An arginine on a strand of the target, an RNA methyltransferase from Alphaproteobacteria, stands between the two kinds of surface this site offers an antibody. Among its neighbours are two glutamates and a second arginine, and close by lies a hydrophobic patch of methionine, leucine and phenylalanine.

The target sequence, which may be one domain of the enzyme: MAYQEQLADRLRIALDPALPLEERRMFGGLIFLFAGRMLCGTSGEDFMFRVGAARMEEALRQTGARPVQLGDRAPMSGFVWVQGSAVAGDAIDRWLHWCLENQRGLEPAQKRAP

The starting binder, an antibody Fv: VH: EVQLLESGGGLVQPGGSLRLSCAVSGITVSSYYMNWVRQAPGKGLEWIGIILRVGSTSYATWAKGRFTISRDNSKNTVYLQMNSLRAEDTAVYYCAREKPGGDDYSSFDLWGQGTLVTVSS VL: DIQMTQSPSSVSASVGDRVTITCQSSPSGFLSSVSWYQQKPGKAPKLLIYETSNLESGVPSRFSGSGSGTDFTLTISSLQPEDFATYYCGGNAFDSLGLTFGGGTKVEIK

Structure prediction before any mutation:
């Protein structure tokens, strides 16, 4: 396994159990999916949060946060790594709030015509 | 023995609709990620979409809006509803199970035999 | 969406030959791993390699996979008569739940 169960448990505990979440192993870590889209996850000693483009600048100002960047390519828009040790106590709730806020912005498909 | 068996293919006119079934035996279908993949005659494989264990779905960009995946757990069956069919939708349609238990679930270890859909006037 | 470029599109080879097939994602894509599939005419694809280099149960050891990042390879070390088929790679982009397949490589008898 390429993720810490302690970090995965922090996400499980902080997320509302009534949400239709699914855990999937992806990218060498554990990803939490909501409505078929990545919400958050963990790999190594980091959390991953999908905060979305609108929150990206604010998210990157947080201690321990950095963009998700694959090799020498441009950073993945809307995704950040945050070192697990930098997310103390209830700070995880603010990160998850940003993720859920972004998720609500991704769900206009029910109002779009097929 | 675990089996995936597609059915419901046939001849349909452009603009028409068709529902394909993937009957699953030997496993509980809702415990796995199930996929639809198609292959036009003489062409390569093209992923259509996935249904997750909780029932959420995700689709290839070209399929969204015309194709819908659903599941009936009591019948252990996955469906592909295809609407507004076009000649280019002519293909063999496969259902496939995502391989469980790895560090990456992005491979398909079980496939059905496929069912042919022909869209022709 | 990611584009998967598979090469060559076909190869003519003899029994006993070493065959190498490559799969490359578009520059904007990211793959954590790929899977490789064999398909014979009139049959469903069969999984050969998962997670880049792991051999699926029942697959002969003459098949191997390697690679990372955007470049991946399937090798058949000594081609056998039953290996004449079409081969596909499958990979996914970041934020994609399904596979994108390469265009296929037809391995034909010389």
């Amino acid at each position: 396994m390429a993720y810490q169960e302690q970090l995965a448990d922090r996400l499980r505990i902080a997320l509302d159990p009534a949400l239709p979440l699914e855990e999937r192993r992806m990218f060498g870590g554990l990803i939490f999916l909501f409505a078929g889209r990545m919400l958050c996850g963990t790999s190594g000693e980091d959390f991953m949060f999908r905060v979305g483009a609108a929150r990206m600048e604010e998210a990157l100002r947080q201690t321990g946060a950095r963009p998700v960047q694959l090799g020498d390519r441009a950073p993945m828009s809307g995704f950040v790594w945050v070192q697990g040790s930098a997310v103390a106590g209830d700070a995880i709730d603010r990160w998850l709030h940003w993720c859920l806020e972004n998720q609500r912005g991704l769900e206009p498909a029910q109002k779009r015509a097929p | 023995e675990v089996q995936l068996l597609e059915s419901g293919g046939g001849l349909v006119q452009p603009g028409g609709s068709l529902r394909l079934s993937c009957a699953v035996s030997g496993i509980t279908v809702s415990s796995y990620y199930m996929n639809w993949v198609r292959q036009a005659p003489g062409k390569g494989l093209e992923w259509i979409g996935i249904i997750l264990r909780v029932g959420s779905t995700s689709y290839a960009t070209w399929a969204k809006g015309r194709f819908t995946i659903s599941r009936d757990n009591s019948k252990n069956t996955v469906y592909l509803q295809m609407n507004s069919l076009r000649a280019e939708d002519t293909a063999v349609y496969y259902c496939a199970r995502e391989k469980p238990g790895g560090d990456d679930y992005s491979s398909f270890d079980l496939w059905g035999q496929g069912t042919l859909v022909t869209v022709s006037s | 969406d990611i584009q998967m470029t598979q090469s060559p599109s076909s190869v003519s080879a003899s029994v006993g030959d070493r065959v190498t097939i490559t799969c490359q994602s578009s520059p904007s894509g990211f793959l954590s791993s790929v899977s490789w599939y064999q398909q014979k005419p009139g049959k469903a694809p069969k999984l050969l390699i998962y997670e880049t280099s792991n051999l699926e149960s029942g697959v002969p050891s003459r098949f191997s996979g390697s690679g990372s990042g955007t470049d991946f390879t399937l090798t058949i070390s000594s081609l056998q008569p039953e290996d004449f088929a079409t081969y596909y790679c499958g990979g996914n982009a970041f934020d994609s739940l399904g596979l994108t397949f390469g265009g296929g490589t037809k391995v034909e008898i010389k």

All structures and effects on binding come from computational prediction, so they are plausible estimates and not measurements. Residues are numbered sequentially along each chain, not by an antibody convention, and the binder's are marked VH or VL. Each mutant is made from, and compared with, the best design so far, called the incumbent.

## Threonine at VH 54

Swapping in threonine in place of VH Val54 is predicted to leave the antibody a weaker binder. In CDR-H2, the valine hydrogen bonds through its backbone to target Glu22. Threonine, similar in shape but polar, both hydrogen bonds to that glutamate and rests against it. However, VH Arg53 loses its packing against the same glutamate, and VL Phe30 loses contact with target Arg73. These losses may outweigh the local gain.

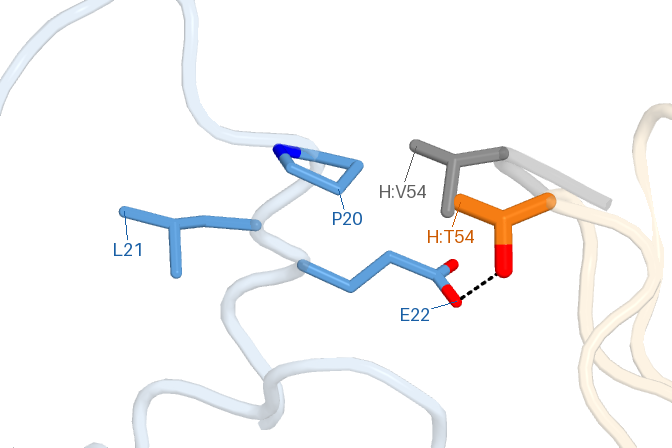
Threonine (orange) in place of VH Val54 (gray), with target Pro20, Leu21 and Glu22 in blue. These views use one predicted model apiece and draw its polar contacts as dashes; only those that persist from model to model count as bonds in the text.

## Arginine at VL 29

With arginine in place of VL Gly29, predicted affinity slips. This CDR-L1 glycine only grazes target Arg73. The mutant cannot be placed reliably on the target, so its contacts are unknown, but repulsion between the two arginines is a plausible cause.

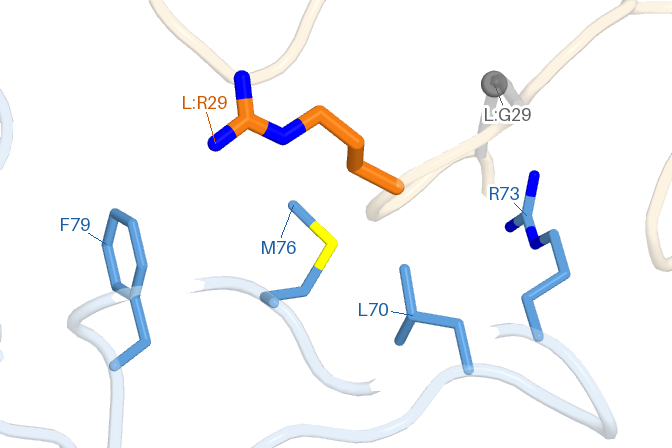
Arginine in place of VL Gly29, overlaid on the earlier design's pose, with target Leu70, Arg73, Met76 and Phe79.

## Arginine at VH 105

According to the structural model, arginine in place of VH Tyr105 greatly decreases binding. The CDR-H3 tyrosine lies against target Arg24 and Arg25, whereas the mutant has no dependable binding geometry. A further positive charge is probably unwelcome beside this pair.

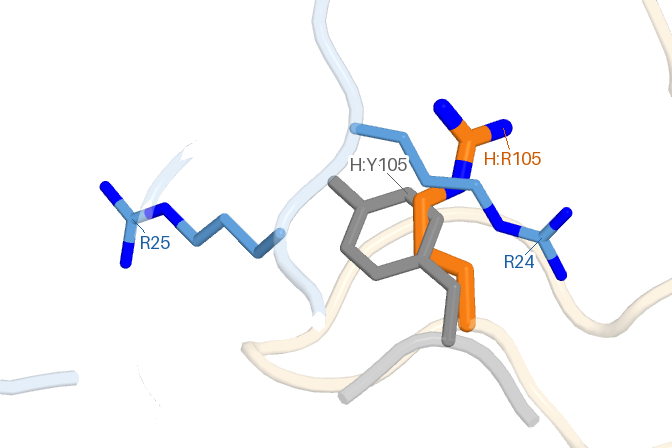
Arginine in place of VH Tyr105, with target Arg24 and Arg25.

## Tyrosine at VH 104

Tyrosine in place of VH Asp104 is expected to make a much weaker binder. The aspartate, in CDR-H3, makes only glancing contact with target Arg25, and the mutant's placement is uncertain, so the contacts do not explain so large a loss. The negative charge may complement the nearby arginines at a distance, or the loop may not accommodate a ring here.

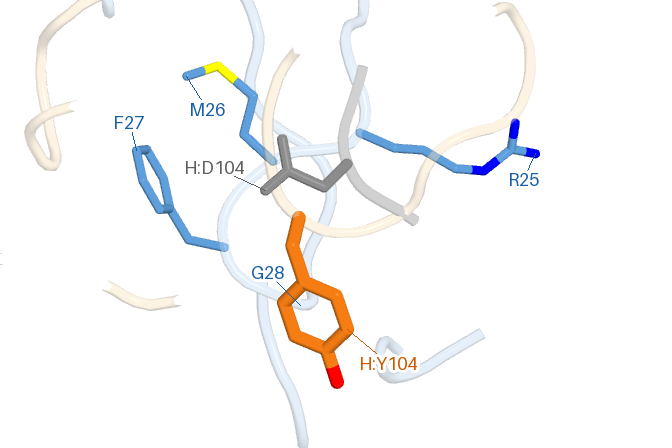
Tyrosine in place of VH Asp104, with target Arg25, Met26, Phe27 and Gly28.

## Phenylalanine at VL 29

Where phenylalanine stands in place of VL Gly29, computed affinity is about preserved. The new ring reaches target Leu70, and VL Phe94 gains contact with target Val68. Meanwhile, VL Phe30 lets go of target Leu70 and Arg73. One ring seems to take over from its neighbour with no net benefit, and the mutation is not kept.

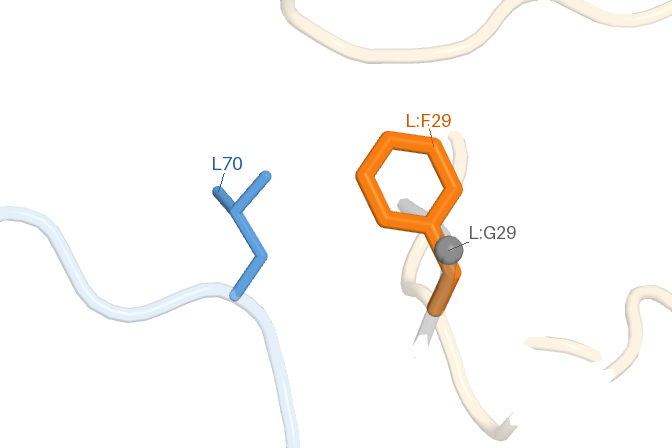
Phenylalanine in place of VL Gly29 beside target Leu70, with the earlier binder overlaid on the new pose.

## Glutamine at VL 97

In the model, glutamine in place of VL Leu97 sharply decreases binding. This CDR-L3 leucine nestles against target Met26, Leu33 and Gly36 while its backbone hydrogen bonds to target Arg24. No trustworthy complex emerges for the mutant. An amide on this nonpolar surface would probably give up hydrogen bonds to water and receive little in return.

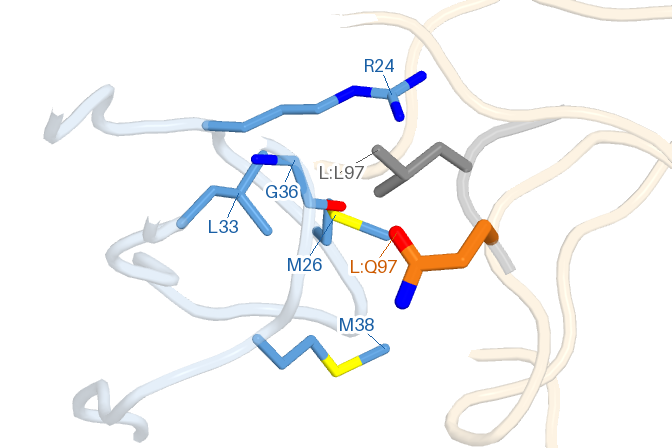
Glutamine in place of VL Leu97, with target Arg24, Met26, Leu33, Gly36 and Met38.

## Tyrosine at VL 27

Putting tyrosine in place of VL Pro27 is predicted to weaken the binder greatly. The proline's contact is a backbone hydrogen bond to target Arg73, which tyrosine could in principle also make, yet the mutant has no well-defined position on the target. Proline restricts its own backbone, so the loss may reflect a change in the shape of CDR-L1, or simply too much bulk.

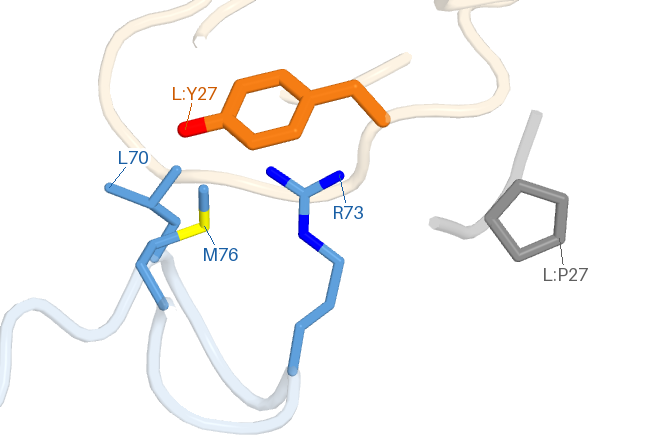
Tyrosine in place of VL Pro27, overlaid on the earlier design's pose, with target Leu70, Arg73 and Met76.

## Tryptophan at VL 97

With tryptophan in place of VL Leu97, modelled affinity falls steeply. Leucine's fit against target Met26, Leu33 and Gly36 gives way to a complex too uncertain to interpret. Tryptophan is largely nonpolar, so hydrophobicity alone appears insufficient here, and size and shape probably matter too.

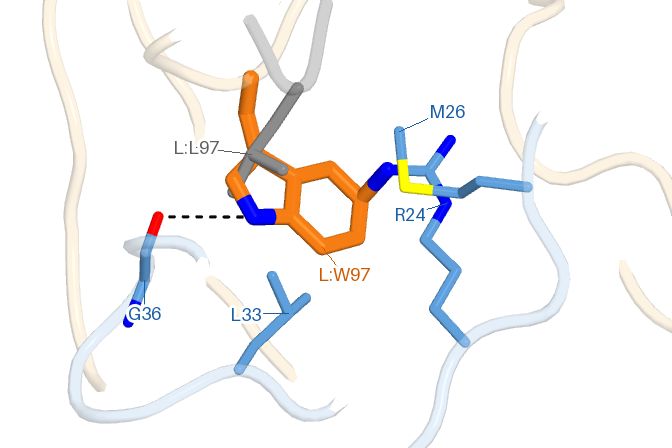
Tryptophan in place of VL Leu97, with target Arg24, Met26, Leu33 and Gly36.

## Valine at VL 29

According to the model, valine in place of VL Gly29 leaves binding essentially unaffected. Like glycine, valine merely brushes target Arg73, and the incumbent stays. The position seems peripheral: it accepts both nonpolar replacements without benefit, and only the positively charged one is penalised.

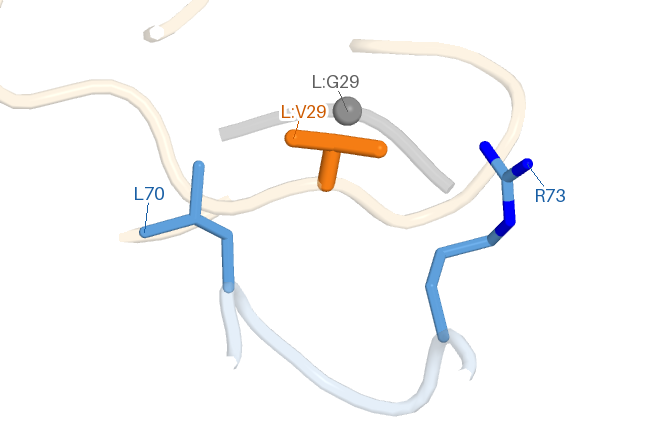
Valine in place of VL Gly29 near target Leu70 and Arg73, with the earlier binder overlaid on the new pose.

## Glutamate at VH 33

Swapping in glutamate in place of VH Tyr33 is expected to leave a far weaker binder. The CDR-H1 tyrosine lies against target Glu22 and Arg24, and hydrogen bonds to Glu22 and the backbone of target Glu23. The mutant cannot be positioned with confidence. It likely suffers both from losing the ring and from bringing a negative charge close to target Glu22.

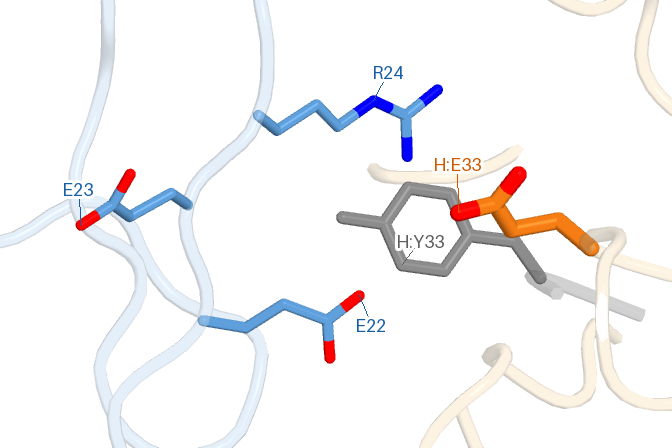
Glutamate in place of VH Tyr33, with target Glu22, Glu23 and Arg24.

## Tyrosine at VL 97

Where tyrosine is put in place of VL Leu97, predicted affinity drops sharply. Again, no reliable arrangement replaces leucine's contacts with target Met26, Leu33 and Gly36. Taken with glutamine and tryptophan, this suggests a surface suited to a compact aliphatic side chain.

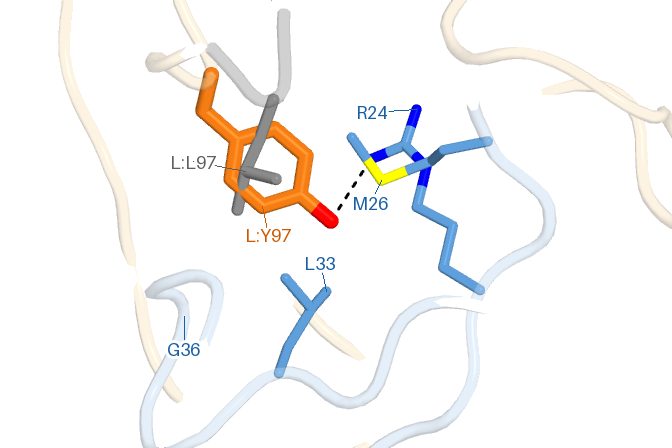
Tyrosine in place of VL Leu97, with target Arg24, Met26, Leu33 and Gly36.

## Phenylalanine at VH 33

The model indicates that phenylalanine in place of VH Tyr33 increases binding. The ring still lies against target Glu22 and Arg24, although the hydrogen bonds to target Glu22 and Glu23 disappear with the hydroxyl. Lost bonds do not by themselves explain a gain. Perhaps they fail to repay the cost of stripping water from the hydroxyl, or the ring settles better without them. This mutant becomes the incumbent, and VH Phe33 is carried forward.

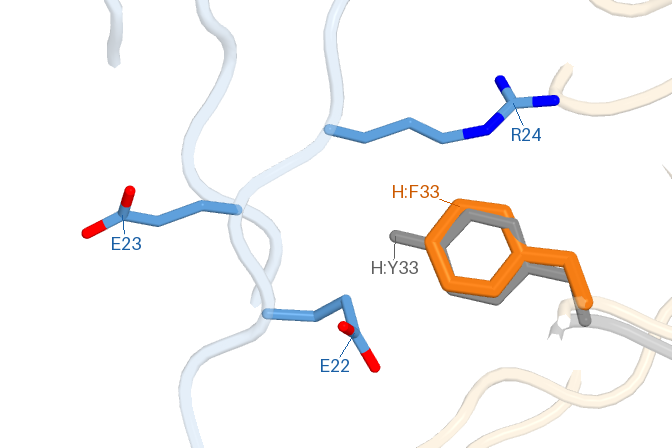
Phenylalanine in place of VH Tyr33, with target Glu22, Glu23 and Arg24.

## Leucine at VH 98

Leucine in place of VH Glu98 is predicted to give a much weaker binder than the new incumbent. The glutamate, in CDR-H3, forms a salt bridge with target Arg24, and without it the bound arrangement becomes uncertain. Leucine presumably leaves that arginine in the interface without its countercharge.

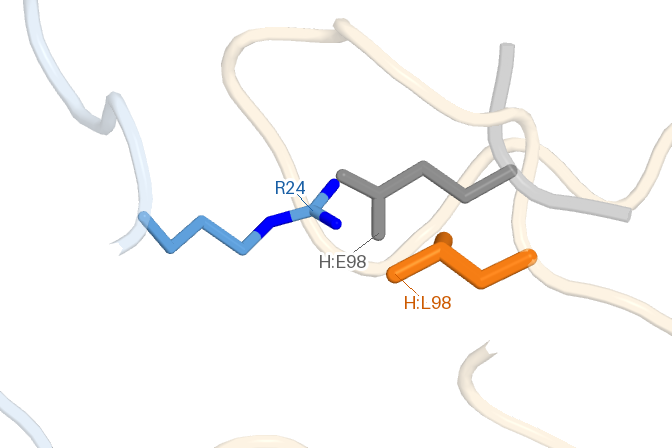
Leucine in place of VH Glu98, with target Arg24.

## Serine at VH 105

With serine in place of VH Tyr105, computed affinity climbs. In the incumbent, this tyrosine now leans on target Phe27 instead of the arginines it meets in the starting design. Serine makes no lasting contact with the target, but VL Ser32 comes back against target Phe27, while VH Ser106 loses a hydrogen bond to target Arg24. These exchanges do not clearly account for the gain. A small neutral residue may let the loops settle while avoiding the charge and bulk of arginine. The mutation is kept.

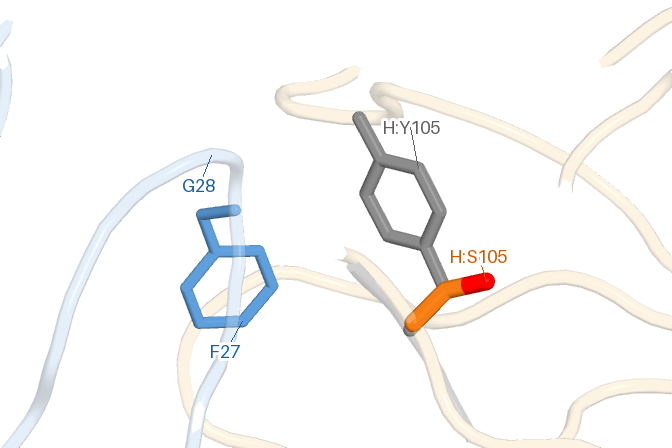
Serine in place of VH Tyr105, with target Phe27 and Gly28.

## The resulting design

The best design carries phenylalanine in place of VH Tyr33 and serine in place of VH Tyr105. It is predicted to bind far better than the starting antibody, with moderate confidence in the modelled interface.

Its sequence: VH: EVQLLESGGGLVQPGGSLRLSCAVSGITVSSYFMNWVRQAPGKGLEWIGIILRVGSTSYATWAKGRFTISRDNSKNTVYLQMNSLRAEDTAVYYCAREKPGGDDSSSFDLWGQGTLVTVSS VL: DIQMTQSPSSVSASVGDRVTITCQSSPSGFLSSVSWYQQKPGKAPKLLIYETSNLESGVPSRFSGSGSGTDFTLTISSLQPEDFATYYCGGNAFDSLGLTFGGGTKVEIK

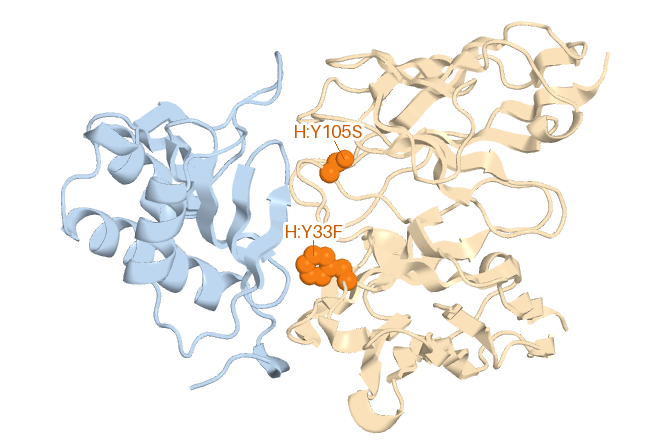
The whole final complex, with the target pale blue, the binder pale orange, and the side chains of VH Phe33 and VH Ser105 as orange spheres.

## What the target wants

Along the target's charged strand, the predictions favor complementary charges: VH Glu98 for target Arg24, VH Arg53 for target Glu22 and VH Asp103 for target Arg25, though only the first pairing is probed by mutation. They also favor a ring without a hydroxyl at VH 33, lying against target Glu22 and Arg24, and retention of VH Asp104, which in the final design hydrogen bonds to the backbone of target Gly28.

On the hydrophobic patch, they favor leucine at VL 97 against target Met26, Leu33 and Gly36. VL Phe94, never varied, covers target Phe27, Met38, Met48, Leu70, Met76 and Phe79. Elsewhere, VH 105 does best with small, neutral serine, VL 27 prefers proline to tyrosine, and VL 29 gains nothing from extra bulk.

The predictions argue against positive charge at VH 105 or VL 29, negative charge at VH 33, loss of the acids at VH 98 and VH 104, and polar or bulky aromatic side chains at VL 97.